Target: Nucleoside 2-deoxyribosyltransferase, from Prevotellaceae: MRFLKIYLASSWRNKHFENLLNALRIQGYYTYDFKHPEDNELSGFSWEKVDKDFEKWTCRDFKEGLHHPEAVKAFEKDFHAMQEADYCVLLLPCGRSAHSEAGWMKGQGKKVFVLDMSEKPTPELMYQMFDAYVTRPIDLVEHIEAAFHKDNMLLKENFSTHGQSDKETD
Starting binder, the first incumbent: MLSDEEERREEERMEKLREELGEKYIRRVKELERTGESDSPEARFMNEIVEIYYRFLEREERR

This is the structural model for those sequences.
């Protein structure tokens, strides 16, 4: 059986991250933990790894910092996980990076589900392009299950059609 | 690409993880009920995790 891989896009500061990660894992989904991207890593990327004075950067300094080996390495790890995942969960509240990740993944034809755990919503028209917006973890799981089941049914139909003539109508 | 043996090992690992997490959240929810701290967003999330776990167990019984 193929494992459903989920990329969890959110903020480091979102206090619901661990609970959501565990909820998805209880459902049997393989979920990328960007806090521990590898067994021997205890923390993710920080701009301090590029330059301790990053808060003083001009835009020109940042342009150079983007291409620093540490920044490139960190980006490539996350981007690889985004490419490997089947679905994205966008956990609100979060910042620009998570929104960019979700948007790119949707643009690749992947399904994107929004779980909004904010006390007050920030209206955002672009969420219309995503596959669901929910406010309860149980509703999120139901949407993912339905999408995964539908995707598996479509794969079976396409395989049967390739393997046989049009005899399925009866 | 995982081999059939690697896939089976991953399924077993995920099943064991599910059980550990399910029991952890059941214990945590009972503790929050006992102390009267069951009304926060975090506590409500944990309750939904327990519900998700029980739904899985119910499907396994019907299987």
Everything here is in silico: the structures are modelled, and each verdict is a prediction from the modelled interface, not a measurement.

Candidate 1 carries two swaps, L2M in the binder's leading loop and E42M on its second helix. Judged against the incumbent, they confer essentially no change in predicted binding, so the incumbent stays. E42 lies against target K15 and H16 and forms a salt bridge with K15. M42 gives up the charge pairing but still covers both residues, and its nonpolar contact probably offsets the loss. L2 only grazes target F3, and M2 makes no lasting contact.

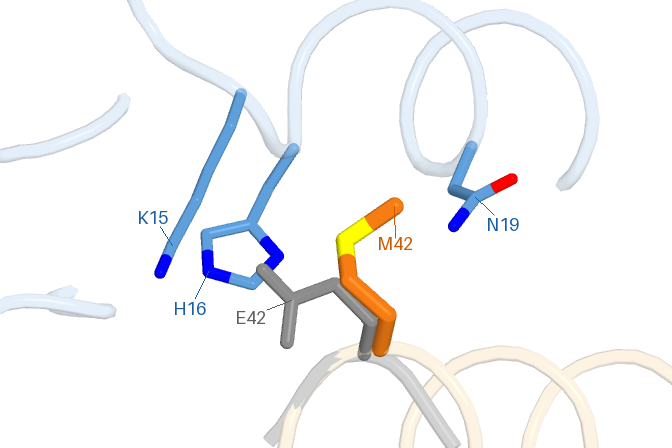
Binder E42M beside target K15, H16 and N19, with the old side chain in gray, the new one in orange and the target's residues in blue. These views use one predicted model apiece and draw its polar contacts as dashes; the text counts only contacts that most of the models share.

Candidate 2 combines L2V, E10I, R18N and P41N. Our calculations indicate that the set strongly disfavors complex formation with the target; it is dropped. On the incumbent's first helix, E10 rests on target F3, while R18 reaches the backbone of target I26 with a hydrogen bond and also packs there. The variant's placement is too uncertain to compare contacts. N18 is shorter and uncharged, so it may not reach I26, but four swaps arrive together and none can be singled out.

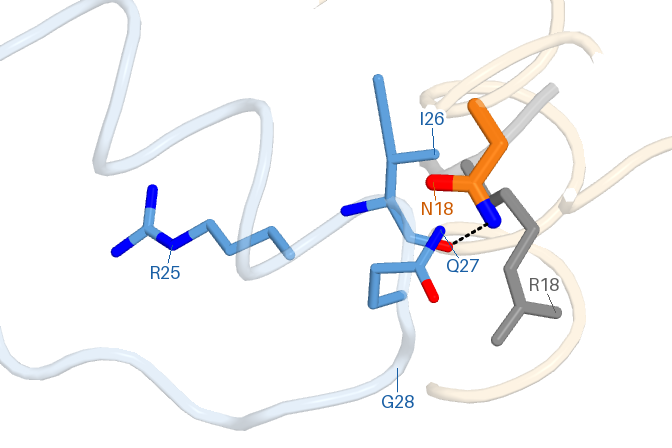
Binder R18N beside target R25, I26, Q27 and G28.

Candidate 3 pairs E48D with I52Y, both on helix 2. Against the incumbent, the pair is predicted to leave a far poorer binder, and it is set aside. E48 has a salt bridge with target R136 and a hydrogen bond to the backbone of target I138; D48 merely brushes I138. Y52 keeps I52's contacts with target Q27, I138 and V141, and even adds A23 and a hydrogen bond to the I138 backbone. The larger, more polar Y52 may disturb its surroundings, though the pair can't be separated here.

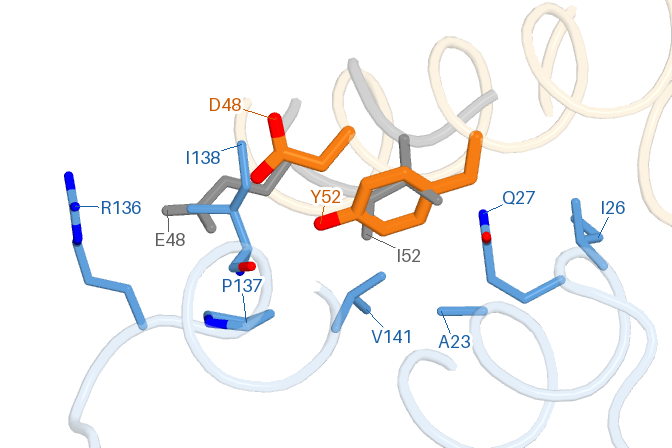
Binder I52Y and E48D beside target A23, I26, Q27, R136, P137, I138 and V141.

Candidate 4 brings Y25F, E42D, E51K and R55S. Judged against the incumbent, the set confers sharply diminished predicted binding, and the incumbent holds. Y25, on helix 1, hydrogen-bonds with target N19 and N22 and packs on both. R55, on helix 2, pairs with target E142. The model gives no dependable pose for the variant. F25 has no hydroxyl and S55 no charge, so both polar links are probably weakened, but the blame can't be divided.

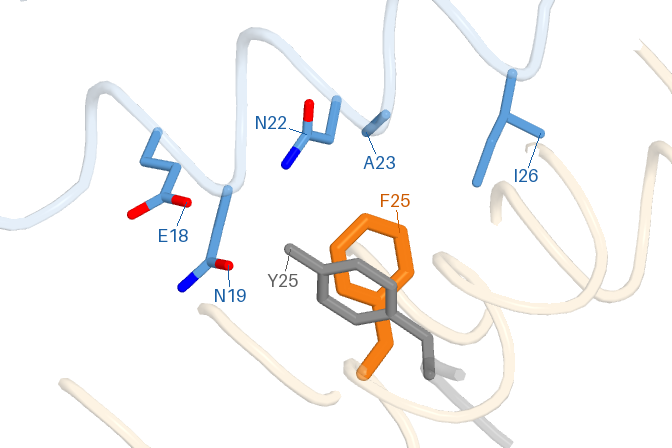
Binder Y25F beside target E18, N19, N22, A23 and I26.

Candidate 5 holds L2D, E10L, E42D and E48D. Our calculations indicate that the set is roughly neutral toward complex formation, so nothing is carried forward. D48 keeps every contact E48 had: target R136, P137 and I138. The contacts lost at this position in candidate 3 are therefore not an inevitable result of E48D. L10 still packs on target F3. D42 only grazes H16 and loses the K15 salt bridge, which appears to cost little in this company, perhaps because other contacts compensate.

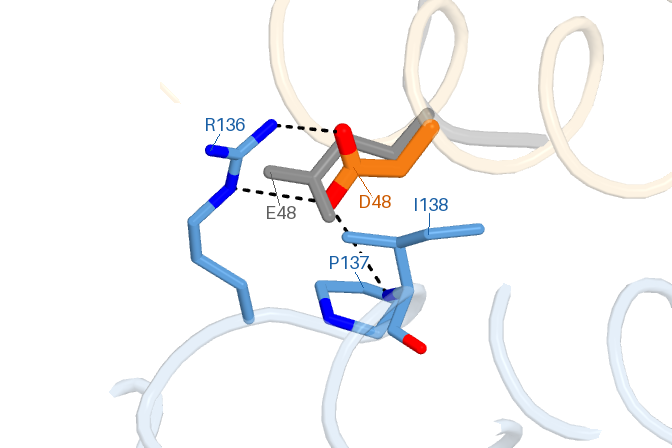
Binder E48D beside target R136, P137 and I138.

Candidate 6 makes four swaps: L17F, E42L, F45W and I49G. Against the incumbent, they are predicted to leave a far poorer binder, and they are discarded. F45 spreads over target H16, N19, L20, L115, M117 and P137, while I49 packs on target N19 and A23. The variant's own contacts can't be read with confidence. G49 has no side chain to fill I49's place, a likely weakness, but W45 and the other two swaps remain possible culprits.

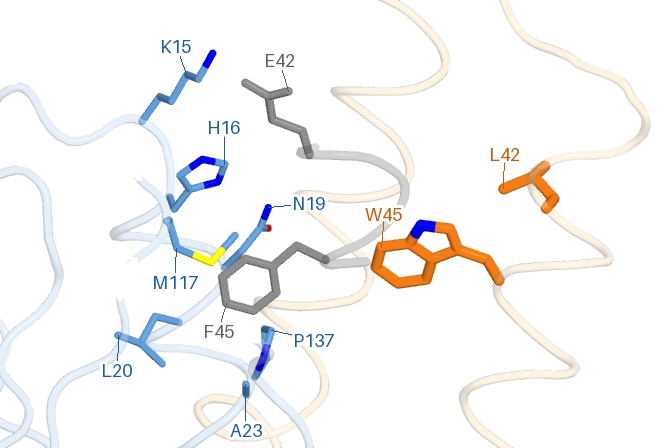
Binder F45W and E42L, laid onto the earlier design's pose, beside target K15, H16, N19, L20, A23, M117 and P137.

Candidate 7 tries M14I, E42M, F45T and M46Y. Judged against the incumbent, the set confers improved predicted binding and becomes the new incumbent. I14 adds target F3 to M14's contact with G28, and M42 again covers K15 and H16. T45 keeps only M117 from F45's broad patch, while Y46 stays on N19. Binder L2 now packs on F3, and binder R28 gains a hydrogen bond to N19. Better packing around F3 may help, but the gain belongs to the set.

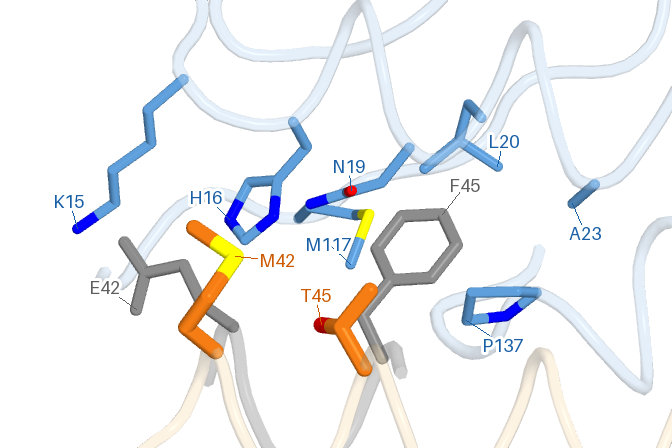
Binder F45T and E42M beside target K15, H16, N19, L20, A23, M117 and P137.

Candidate 8 applies I14A and R55K. Our calculations indicate that the pair disfavors complex formation, and the incumbent remains. A14 only skims target F3 and loses G28; binder L2 also comes away from F3. K55 keeps the salt bridge with target E142 but not the packing on I138. Alanine's small side chain probably leaves the F3 region underfilled, though K55 may share the cost.

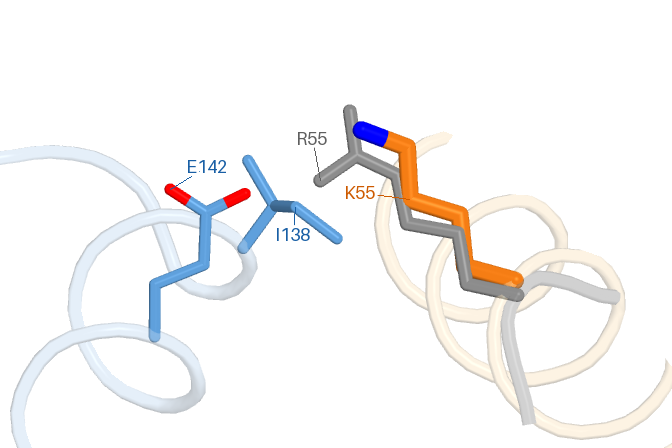
Binder R55K beside target I138 and E142.

Candidate 9 swaps E7V on helix 1 and F56A on helix 2. Against the incumbent, the pair is predicted to leave a better binder, and both swaps are carried forward. E7 hardly touches target F3, whereas V7 packs on it. F56 grazes Q27, and A56 does little more, grazing I26 and Q27. A nonpolar side chain plausibly suits the aromatic F3 better than a charged one, but the two swaps are not tested apart.

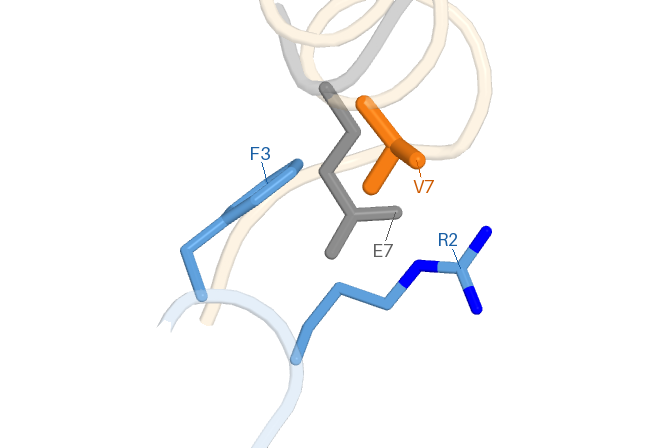
Binder E7V beside target R2 and F3.

Candidate 10 introduces K24M and N47R. Judged against the incumbent, they confer essentially no change in predicted binding, and neither is kept. K24 forms a salt bridge with target E18; M24 can't, and only skims N22. Position 47 has no lasting target contact before or after. The hydrogen bond from binder R28 to N19 also disappears. The K24 pairing may therefore contribute little, perhaps because it is exposed to water.

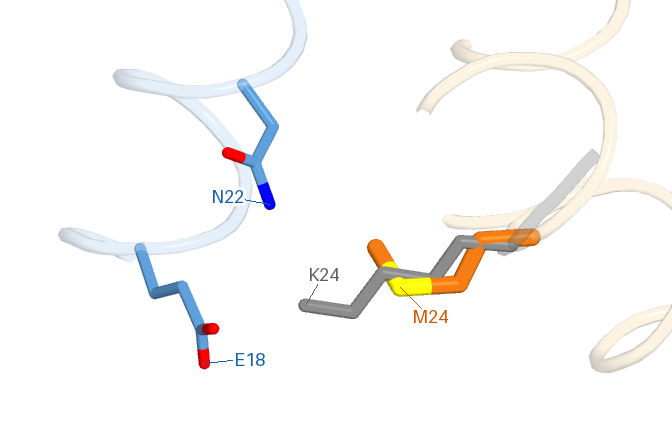
Binder K24M beside target E18 and N22.

Candidate 11 makes L2M and Y46E. Our calculations indicate that the pair is about neutral toward complex formation, so the incumbent stands. M2 packs on target F3 as L2 does, one flexible nonpolar side chain probably replacing another. Y46 and E46 both graze N19 at most. Binder R28's hydrogen bond to N19 and T45's contact with H16 are lost without a clear predicted penalty.

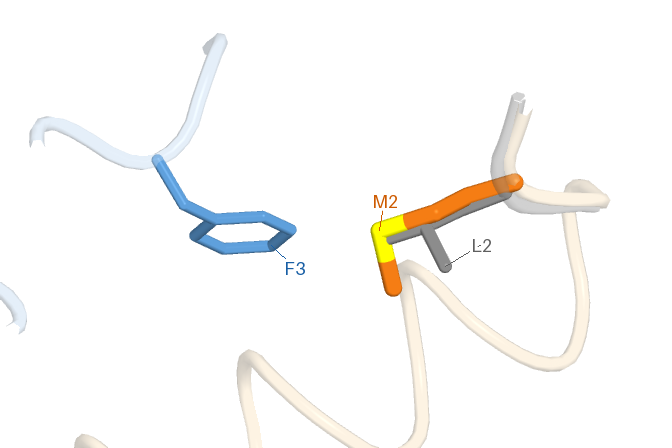
Binder L2M beside target F3.

Candidate 12 puts in I14P and E48Q. Against the incumbent, the pair is predicted to leave a far poorer binder, and it is rejected. Q48 retains E48's contacts with target R136 and I138, including the hydrogen bond to I138's backbone. P14 makes no lasting contact, and binder L2, E10 and E11 lose contacts with F3 or Y30. Proline in the middle of a helix probably distorts it, which would fit losses on both sides of position 14.

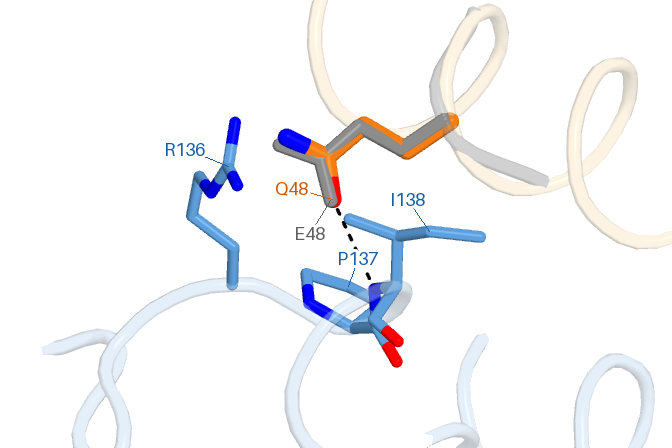
Binder E48Q beside target R136, P137 and I138.

Candidate 13 joins E10K to R59M. Judged against the incumbent, the pair confers sharply diminished predicted binding, and it goes no further. E10 packs on target F3 and hydrogen-bonds with Y30; R59, near the end of helix 2, hydrogen-bonds with Q27. The variant has no trustworthy pose, so the fate of these contacts is unknown. M59's side chain is a poor substitute for arginine in hydrogen bonding, but E10K's charge reversal could matter as much.

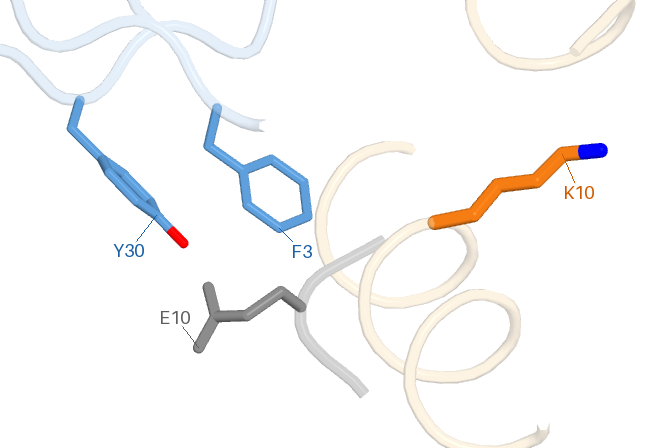
Binder E10K, laid onto the earlier design's pose, beside target F3 and Y30.

Candidate 14 combines Y25I with R59P. Our calculations indicate that the pair strongly disfavors complex formation, and the incumbent stays. Y25 still holds target N19 and N22 by packing and hydrogen bonds, and R59 still bonds with Q27. I25 has neither ring nor hydroxyl, so its side chain can't replace those polar links. That is a likely handicap, but R59P changes too, and the modelled pose is too unsure to separate them.

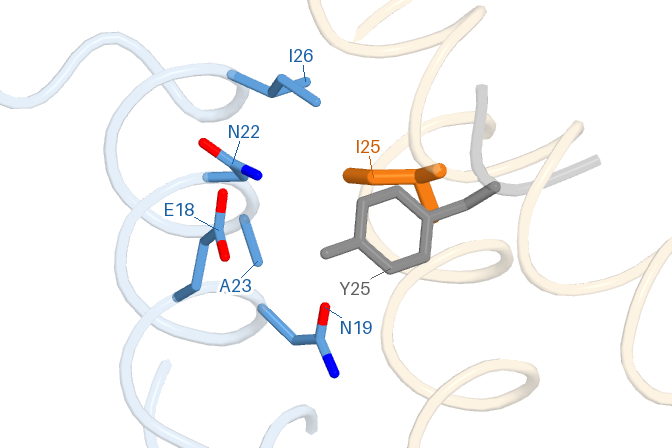
Binder Y25I beside target E18, N19, N22, A23 and I26.

Candidate 15 takes L2I, L21A, Y46F and E48Q. Against the incumbent, the set is predicted to leave a far poorer binder, and none is adopted. L21 packs on target N22 and I26; the smaller A21 keeps only I26, probably leaving a gap. I2 leaves F3 and skims K5. F46 grazes N19 just as Y46 does, and Q48 holds I138 but loses R136. Several contacts weaken together, so no swap takes the blame alone.

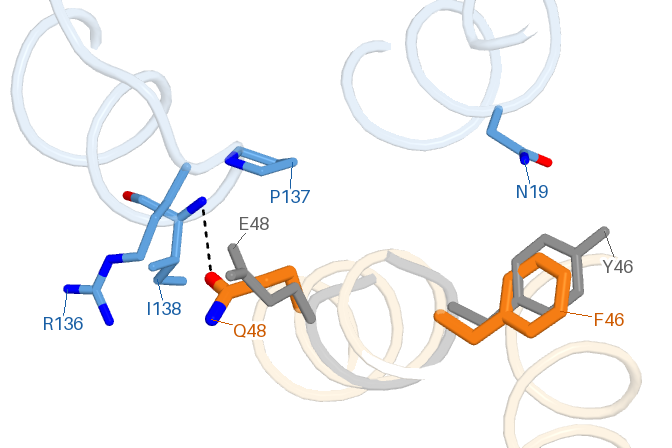
Binder E48Q and Y46F beside target N19, R136, P137 and I138.

Candidate 16 carries E10Q and Y53L. Judged against the incumbent, the pair confers diminished predicted binding, and the incumbent is retained. Q10 still packs on target F3 but loses the hydrogen bond to Y30. L53 remains on I26, as Y53 was. Elsewhere, binder L17 gains I26 while I52 loses Q27. With gains and losses mixed, the contacts don't settle which swap does the harm.

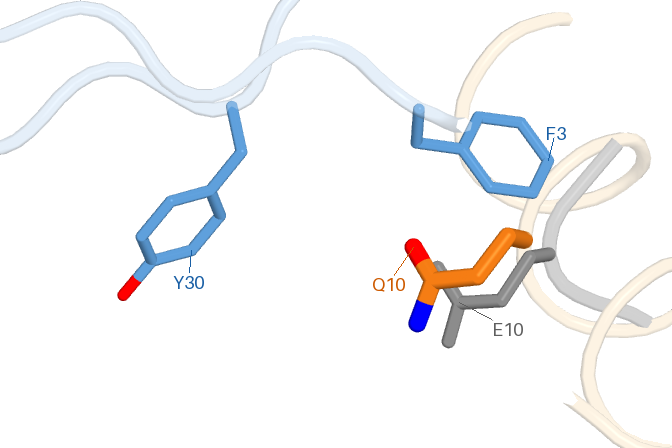
Binder E10Q beside target F3 and Y30.

Candidate 17 has V7L, I14K, E19R and T45V. Our calculations indicate that the set is nearly neutral toward complex formation, and nothing changes hands. L7 still packs on target F3, and V45 matches T45 on H16 and M117. K14 covers F3 and G28, adds Y30 and hydrogen-bonds to G28's backbone. Its long chain probably supplies enough nonpolar surface to stand in for isoleucine. Position 19 makes no lasting contact either way.

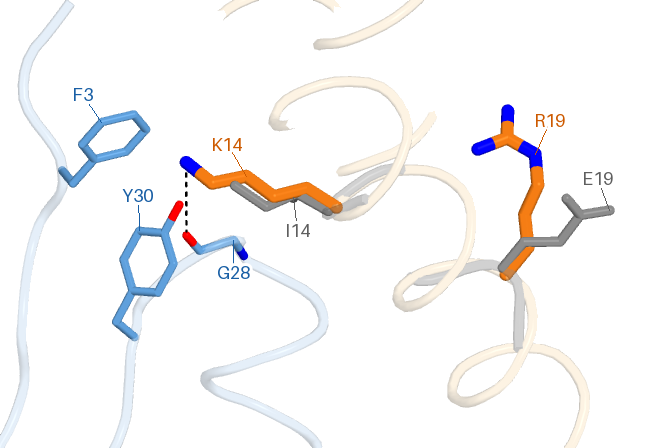
Binder I14K and E19R beside target F3, G28 and Y30.

Candidate 18 tests P41Q and E60Q. Against the incumbent, the pair is predicted to leave an essentially unchanged binder, so neither is kept. P41 makes no lasting contact, while Q41 packs on target H16, hydrogen-bonds with it and also bonds to M117's backbone. Binder M42 and T45 lose their hold on H16, which may cancel the gain. Position 60 stays clear of the target.

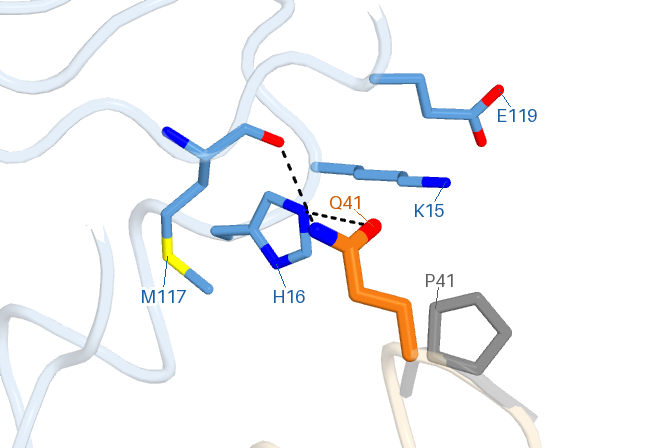
Binder P41Q beside target K15, H16, M117 and E119.

Candidate 19 consists of D4P and E11L. Judged against the incumbent, they confer no meaningful change in predicted binding, and the incumbent stands. E11 forms a salt bridge with target R2 and packs on F3. L11 drops the charge pairing, keeps F3 and adds M1, so nonpolar contact probably makes up for the lost pairing. Position 4 touches nothing lasting in either version.

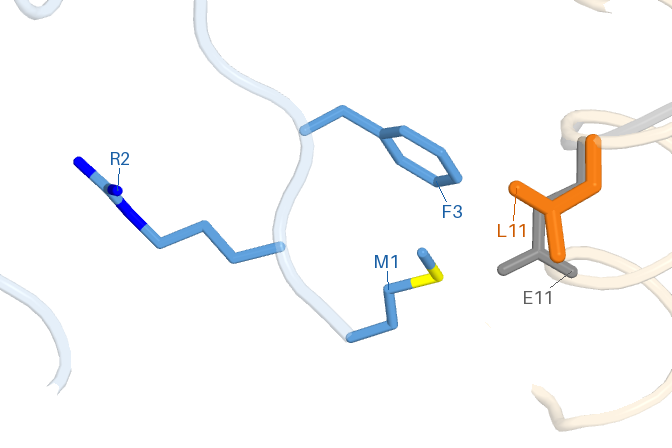
Binder E11L beside target M1, R2 and F3.

The overall best is the design from candidate 9, predicted to be far better than the start. It carries E7V, M14I, E42M, F45T, M46Y and F56A: MLSDEEVRREEERIEKLREELGEKYIRRVKELERTGESDSPMARTYNEIVEIYYRALEREERR

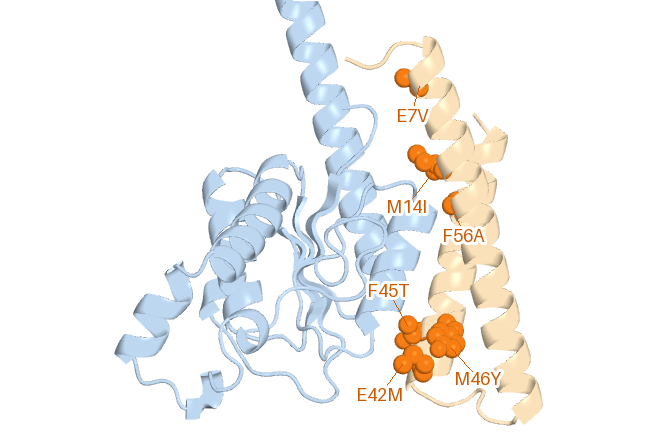
The whole final complex, with the target in pale blue, the binder in pale orange and the side chains that differ from the start as orange spheres.

The predictions favor a two-helix binder that covers target F3 with nonpolar surface. Valine or leucine serves at position 7, and isoleucine or a long lysine at 14; alanine and especially proline at 14 accompany losses. Farther along helix 1, they favor keeping R18 on I26, L21 on N22 and I26, and Y25 on N19 and N22. Both replacements of Y25 fare far worse, though always in company.

On helix 2, methionine suits position 42 beside K15 and H16, and threonine or valine suits 45. I49 and I52 fill the nonpolar stretch from A23 to I138 and V141, and their replacements appear only in far poorer sets. An acidic residue at 48 can hold R136 and I138; glutamine there remains unproven. Arginine at 55 and 59 is the safer choice, with the same doubt about shared blame.

Single salt bridges at 11, 24 and 42 look expendable when other contacts remain. What the predictions warn against is a helix-breaking proline at 14, small side chains where packing is needed, and the loss of Y25's combined ring and hydroxyl.